# Interface edits in a minibinder against a Streptomyces phosphopantetheine-binding protein

The target was a phosphopantetheine-binding protein from Streptomyces.

Target sequence: MERTRRIREMLEEQFLIEFDGELTGRSDLFKAGVIDSFGYVQLLSSIEQEFSIHLKDEDFLKNILTSLESIDAFVATKIAERDDR

Starting binder sequence: SLFEQTTQNYKELMFSLIGTLMRNIDGVPNDPDPAAKKAELALQIANLRPFWEDFKKGFSIRNGGKKDKEFDEFADIVDKLFVELDALLAAQ

All structures were modelled, and the effects on binding are estimates that have not been tested experimentally.

## 1. Q44V/F55R

Q44V/F55R was predicted to bind far worse than the starting sequence, which remained the parent sequence. On the binder's second helix, Q44 had rested against target L61, and F55 against target S37 and F38. The design could not be placed reliably on the target, so its contacts were unknown. A charged arginine was plausibly a poor substitute for an aromatic ring beside target F38, but its effect could not be separated from that of Q44V.

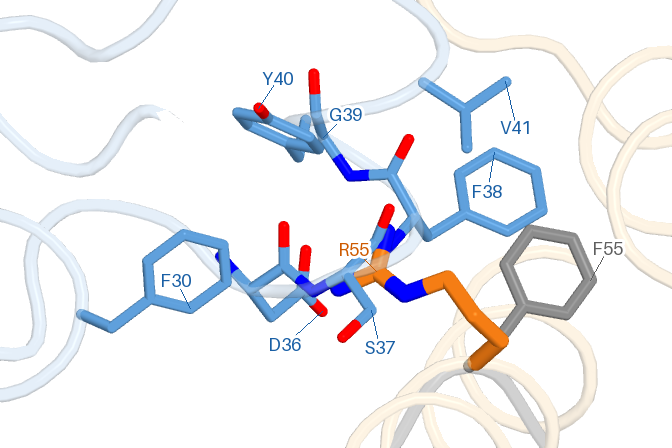
F55R overlaid on the parent's pose, with the old side chain in gray, the new one in orange and target residues, including S37, F38 and V41, in blue. Dashes in these pictures mark polar contacts in a single prediction; the text goes by what most predictions agree on, which may be fewer bonds.

## 2. L2Q/L13H

With L2Q/L13H present, the binder's hold on the target was predicted to tighten. Both edits lay in the first helix. Binder L2 had leaned on target Q42, which the new glutamine only grazed, while H13 kept the contact that leucine had made with target F60. Glutamine may suit an exposed helix end, and a histidine ring can lie favorably against phenylalanine, but the contacts did not explain the gain or assign it to either edit. Both were carried forward in the new parent sequence.

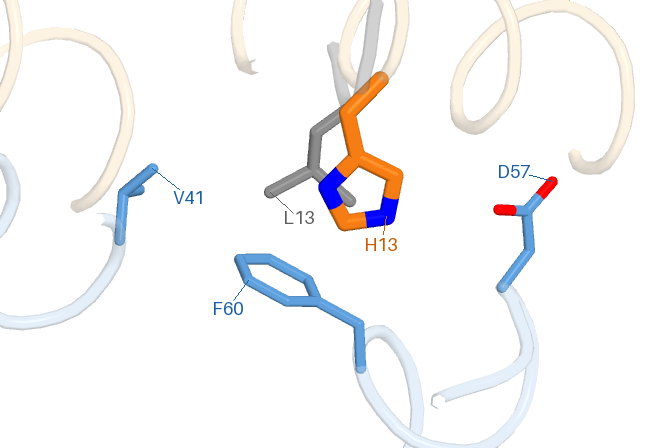
L13H shown with target V41, D57 and F60.

## 3. L48K

Carrying L48K, the binder was expected to bind less readily than the parent sequence, and the edit was dropped. L48, in the second helix, had touched target F60, whereas the lysine lay against target L61. Binder Q44 lost target L61 and binder T20 lost target D57, although binder N9 and H13 gained hydrogen bonds to target S45 and D57, respectively. These polar gains apparently did not offset the disturbed packing around the two hydrophobic target residues.

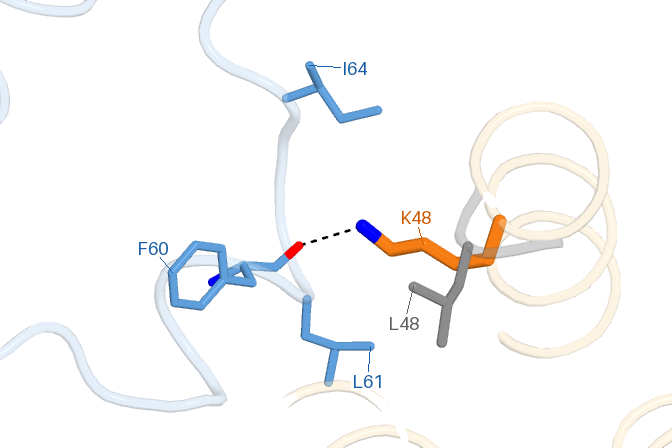
L48K shown with target F60, L61 and I64.

## 4. R62Y

With R62Y, the modelled binder held the target far less firmly, and the parent sequence was retained. R62, in the second helix, had formed a salt bridge with target D36 and lain against target F38. Tyrosine made no persistent contact. Binder F51 and F55 also lost target V41, and F51 exchanged target I64 for target F30. Arginine combines a positive tip with a long aliphatic stem, so it probably served the acid and the neighboring ring in a way that neutral tyrosine could not.

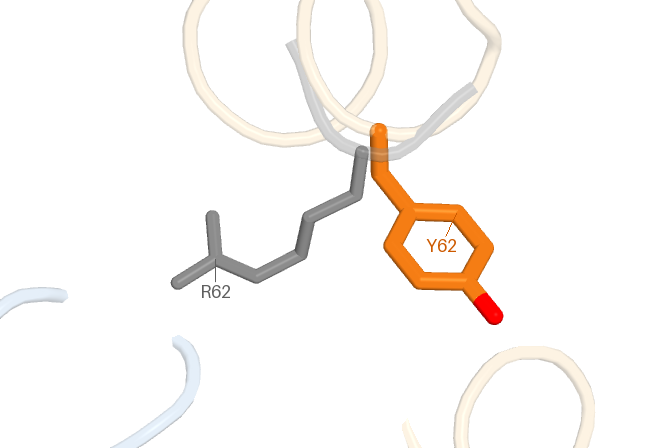
R62Y with the parent binder overlaid on the new pose and no target residue near enough to be drawn.

## 5. T20P/L48Q

Predicted binding strength for T20P/L48Q was far lower than for the parent sequence, and neither edit was kept. Binder T20, in the first helix, had hydrogen-bonded to target D57, and binder L48 had contacted target F60. No dependable binding arrangement emerged. Proline lacks the backbone hydrogen that helical bonding requires and may have distorted the helix, while glutamine made a hydrophobic contact position polar. Either could have contributed.

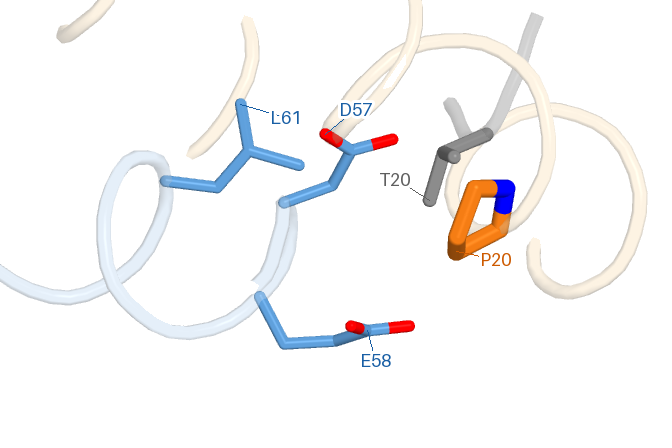
T20P overlaid on the parent's pose beside target D57, E58 and L61.

## 6. L17N

L17N was computed to be roughly neutral for binding and was not adopted. L17, in the first helix, had contacted target D57, F60 and L61. Asparagine kept target L61, gave up target F60 and made a backbone hydrogen bond with target D57. Binder Q2 and N9 gained hydrogen bonds to target S46 and S45, while binder T20 and L21 lost target D57 and L61, respectively. The new polar contacts may have balanced those lost.

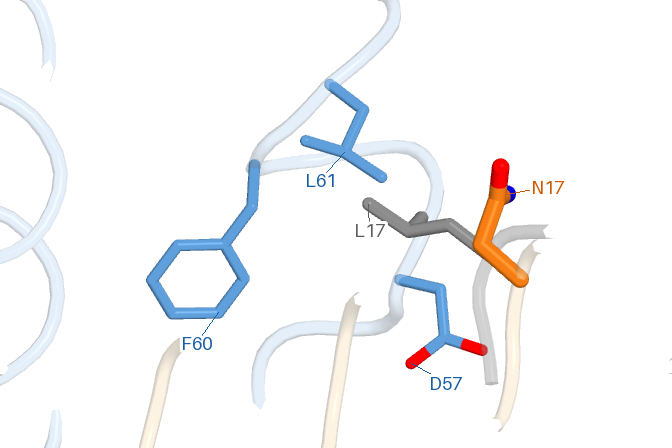
L17N shown with target D57, F60 and L61.

## 7. F59M/R62V

The prediction for F59M/R62V was far worse binding, so the parent sequence stood. Both second-helix residues had contacted target F38, and binder R62 had also paired with target D36. The design's position on the target was uncertain. Valine is too short and too nonpolar to reproduce the arginine's interactions, which fitted the result for R62Y, although removing the binder's F59 ring may have added to the loss.

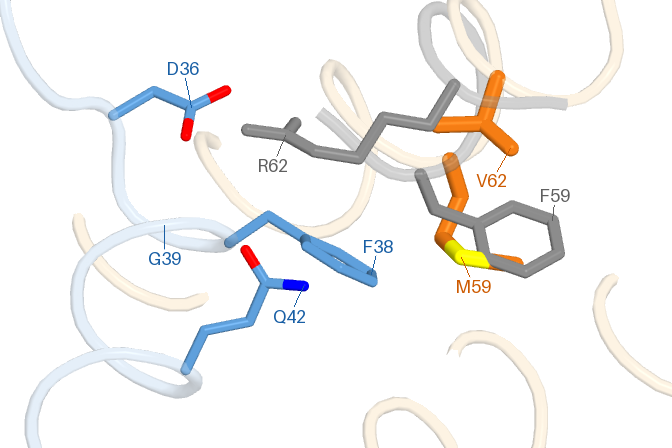
F59M/R62V overlaid on the parent's pose near target D36, F38, G39 and Q42.

## 8. K69L

With K69L in place, the binder's predicted hold stayed about the same. Position 69 lay in the binder's third helix, where neither lysine nor leucine made lasting contact with the target. Removing a charge that had no partner across the interface presumably mattered little. The edit was not carried forward.

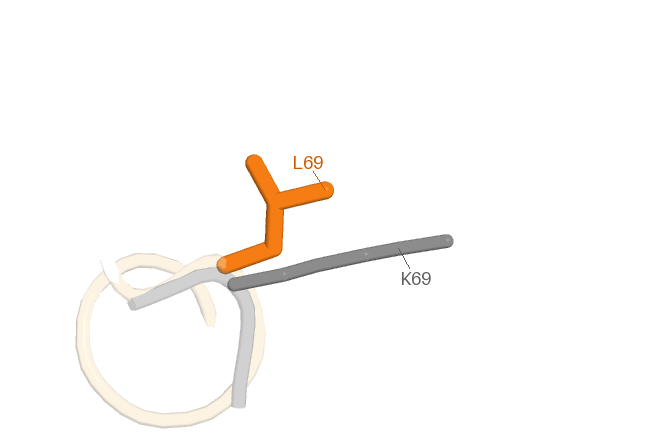
K69L, with no target residue close enough to be drawn.

## 9. S16R/G58T

The S16R/G58T design was expected to bind far less readily than the parent sequence and was discarded. In the first helix, R16 replaced the serine's hydrogen bond to target D57 with a salt bridge. In the second, T58 pressed against target D36 and F38, which glycine had only brushed. Binder T20 moved from target D57 to target E58, and binder F51 lost target V41.

Added contacts thus accompanied a poorer prediction. A branched side chain at binder position 58 may have crowded the target, but the bulky R16 could also have shifted the interface.

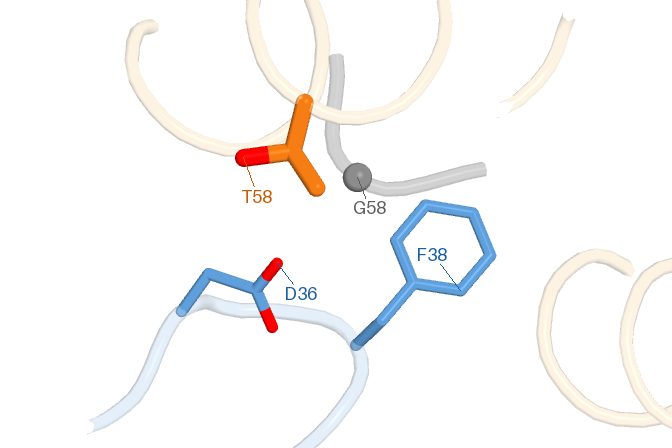
G58T shown with target D36 and F38.

## 10. T6Q/R62M

With T6Q/R62M, the binder was modelled as holding the target far less firmly, and the parent sequence was kept. T6, in the first helix, had nestled among target F38, V41 and Q42, whereas glutamine only skimmed the last of these. Binder M62 made no stable contact, and binder F51 lost target V41 and I64. Methionine is long and flexible but uncharged, so the missing salt bridge to target D36 was a likely cause, though T6Q also removed packing.

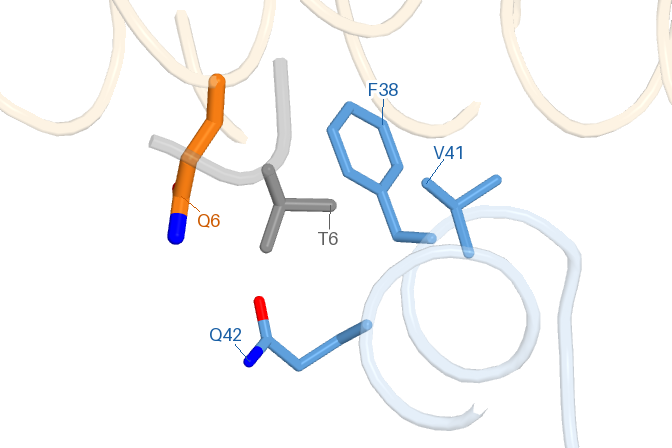
T6Q shown with target F38, V41 and Q42.

## 11. L21M/R62V

Computed binding strength for L21M/R62V fell far below that of the parent sequence, and both edits were dropped. L21, in the first helix, had touched target L61. The new contacts could not be assigned because no trustworthy complex was obtained. Leucine to methionine is a conservative exchange, which made the loss of binder R62's interactions with target D36 and F38 the likelier explanation, although neither edit was examined alone.

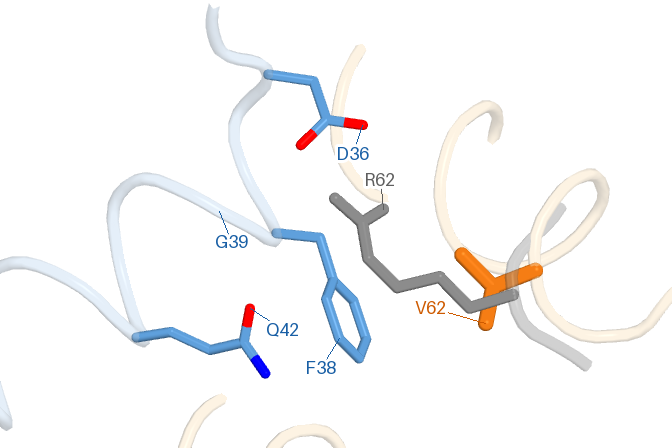
R62V shown with target D36, F38, G39 and Q42.

## 12. T6I

T6I was predicted to be about neutral for binding and was not retained. Isoleucine preserved the contacts with target F38 and Q42 but not the one with target V41. Both side chains branch at the beta carbon, suggesting that shape mattered more than the hydroxyl group at this first-helix position.

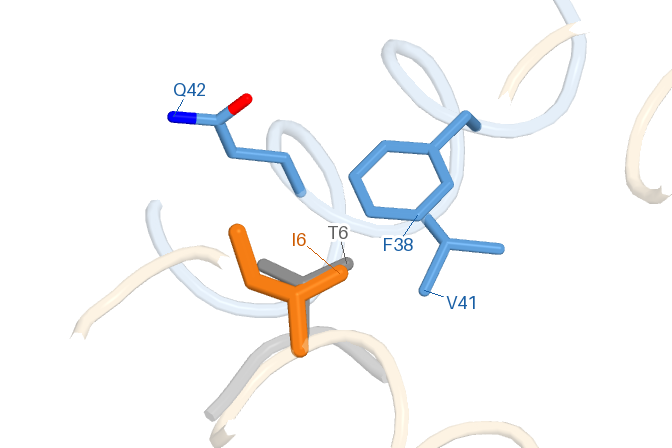
T6I shown with target F38, V41 and Q42.

## 13. D54E/R62T

D54E/R62T gave far worse predicted binding, leaving the parent sequence unchanged. D54, in the second helix, had hydrogen-bonded to both the backbone and the side chain of target S37. The design did not settle convincingly on the target. Glutamate kept the charge, but its extra length may have spoiled that geometry, while threonine could not form a salt bridge with target D36. Since every earlier replacement of binder R62 had accompanied a large loss, the cost of D54E itself remained unknown.

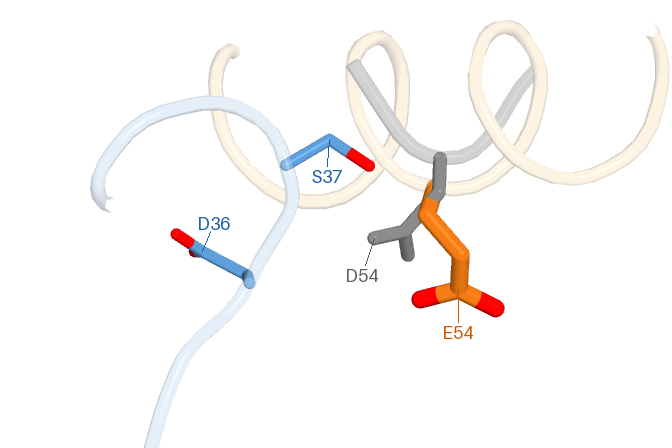
D54E shown with target D36 and S37.

## 14. F51M/F55E

With F51M/F55E present, the binder's hold was expected to loosen greatly, and the edits were rejected. In the second helix, F51 had reached target S37, Y40, V41, F60 and I64, and F55 had covered target S37, F38 and V41. Methionine lost target V41 and I64, and glutamate retained only target F38. Binder F3 and F59 also came away from target F38.

A new salt bridge between binder E40 and target K62 evidently did not compensate. The two rings probably formed the hydrophobic center of the interface, which a flexible chain and an acid filled poorly.

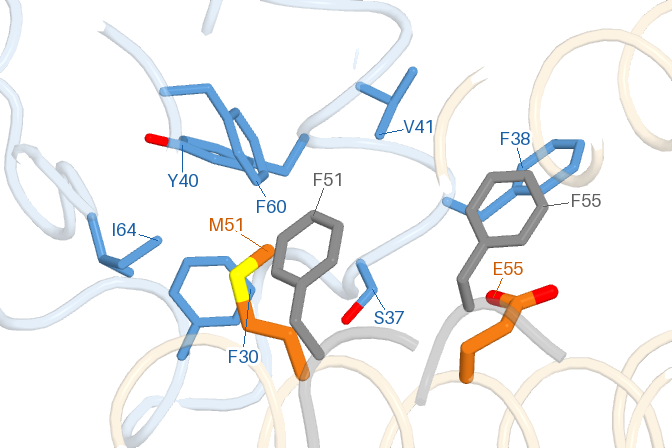
F51M/F55E shown with target S37, F38, Y40, V41, F60 and I64.

## 15. Q44L/L48F

Modelled binding strength for Q44L/L48F was about level with the parent sequence, which was kept. Binder position 44 moved from target L61 to target K62, and position 48 from target F60 to target L61 and K62. Binder H13 gained a hydrogen bond to target D57 as binder T20 lost its own, and binder L17 lost target F60. These hydrophobic second-helix edits appeared to trade one set of contacts for another of similar value.

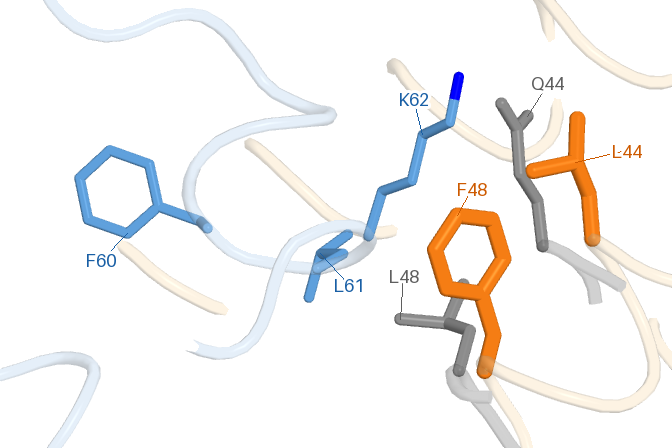
Q44L/L48F shown with target F60, L61 and K62.

## 16. Q44L/G58Q

Q44L/G58Q was computed to be strongly destabilizing for binding and was not adopted. Binder L44 touched target L61, as glutamine had. Binder Q58 lay against target D36, which glycine had scarcely reached. A backbone hydrogen bond with target S37 passed from binder F51 to binder F55, which lost target V41.

Q44L had been tolerated in design 15, whereas both designs that enlarged binder G58 fared badly. This suggested that the close approach to target D36 left little room for a side chain, although no design changed G58 alone.

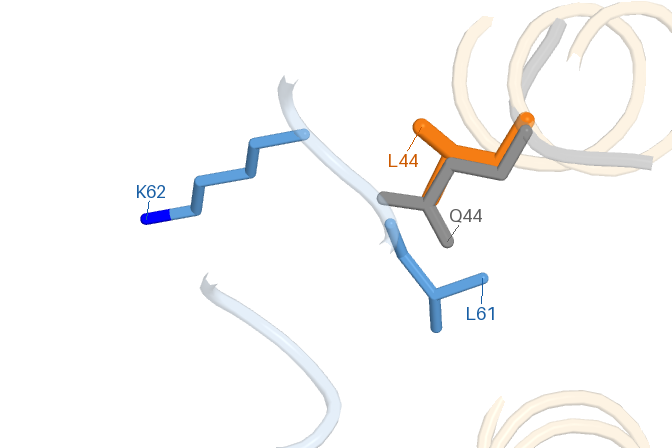
Q44L shown with target L61 and K62.

## 17. N9D

N9D was predicted to bind better than the parent sequence and was carried forward. At this first-helix position, asparagine and aspartate both made only glancing contact with target S45, so the contacts did not account for the gain. The edit added a negative charge with almost no change in shape, and a longer-range electrostatic effect was one possible explanation.

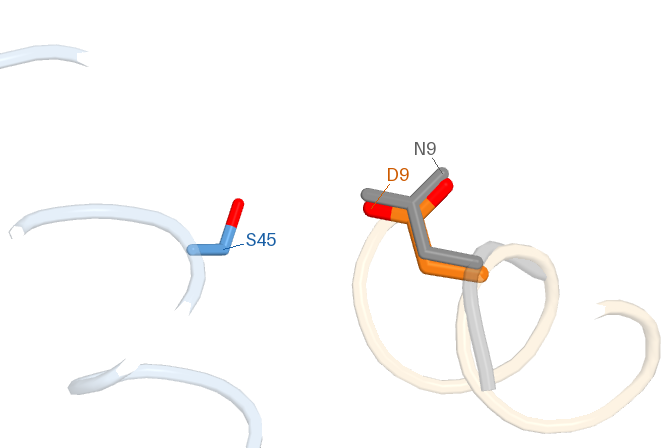
N9D shown with target S45.

## Final design

The best design carried L2Q/N9D/L13H. It was predicted to bind far better than the starting sequence, and its interface was modelled with confidence.

Final binder sequence: SQFEQTTQDYKEHMFSLIGTLMRNIDGVPNDPDPAAKKAELALQIANLRPFWEDFKKGFSIRNGGKKDKEFDEFADIVDKLFVELDALLAAQ

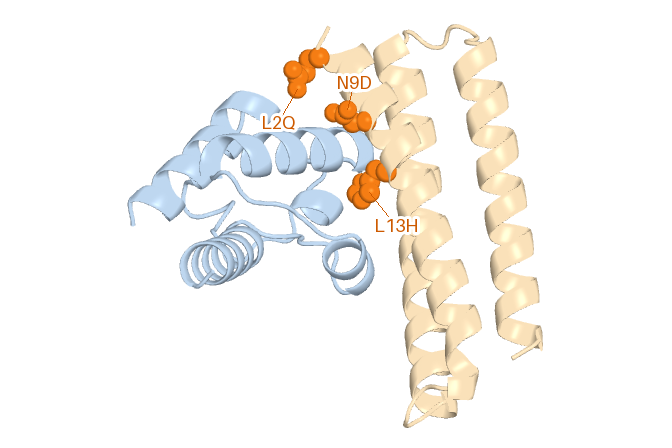
The final complex, with the target in pale blue, the binder in pale orange and the L2Q/N9D/L13H side chains as orange spheres.

## What the predictions favored

The predictions favored an intact core on the binder's second helix. Aromatic F51, F55 and F59 covered the hydrophobic surface around target F38, V41 and F60, binder D54 hydrogen-bonded to target S37, and binder G58 left room beside target D36. Arginine at binder position 62, paired with target D36, had the strongest support, since the other core positions were changed only in paired edits.

The surrounding positions were more permissive. Binder position 6 accepted threonine or isoleucine, position 17 accepted leucine or asparagine, and position 48 did best with a hydrophobic side chain near target F60 and L61. The predicted gains came from polar residues on the first helix: Q2 and H13 together, and D9 alone.

The predictions argued against replacing binder R62 or placing lysine at position 48. On the less direct evidence of paired edits, they also disfavored a charge at binder position 55, a larger residue at 58 and proline at 20.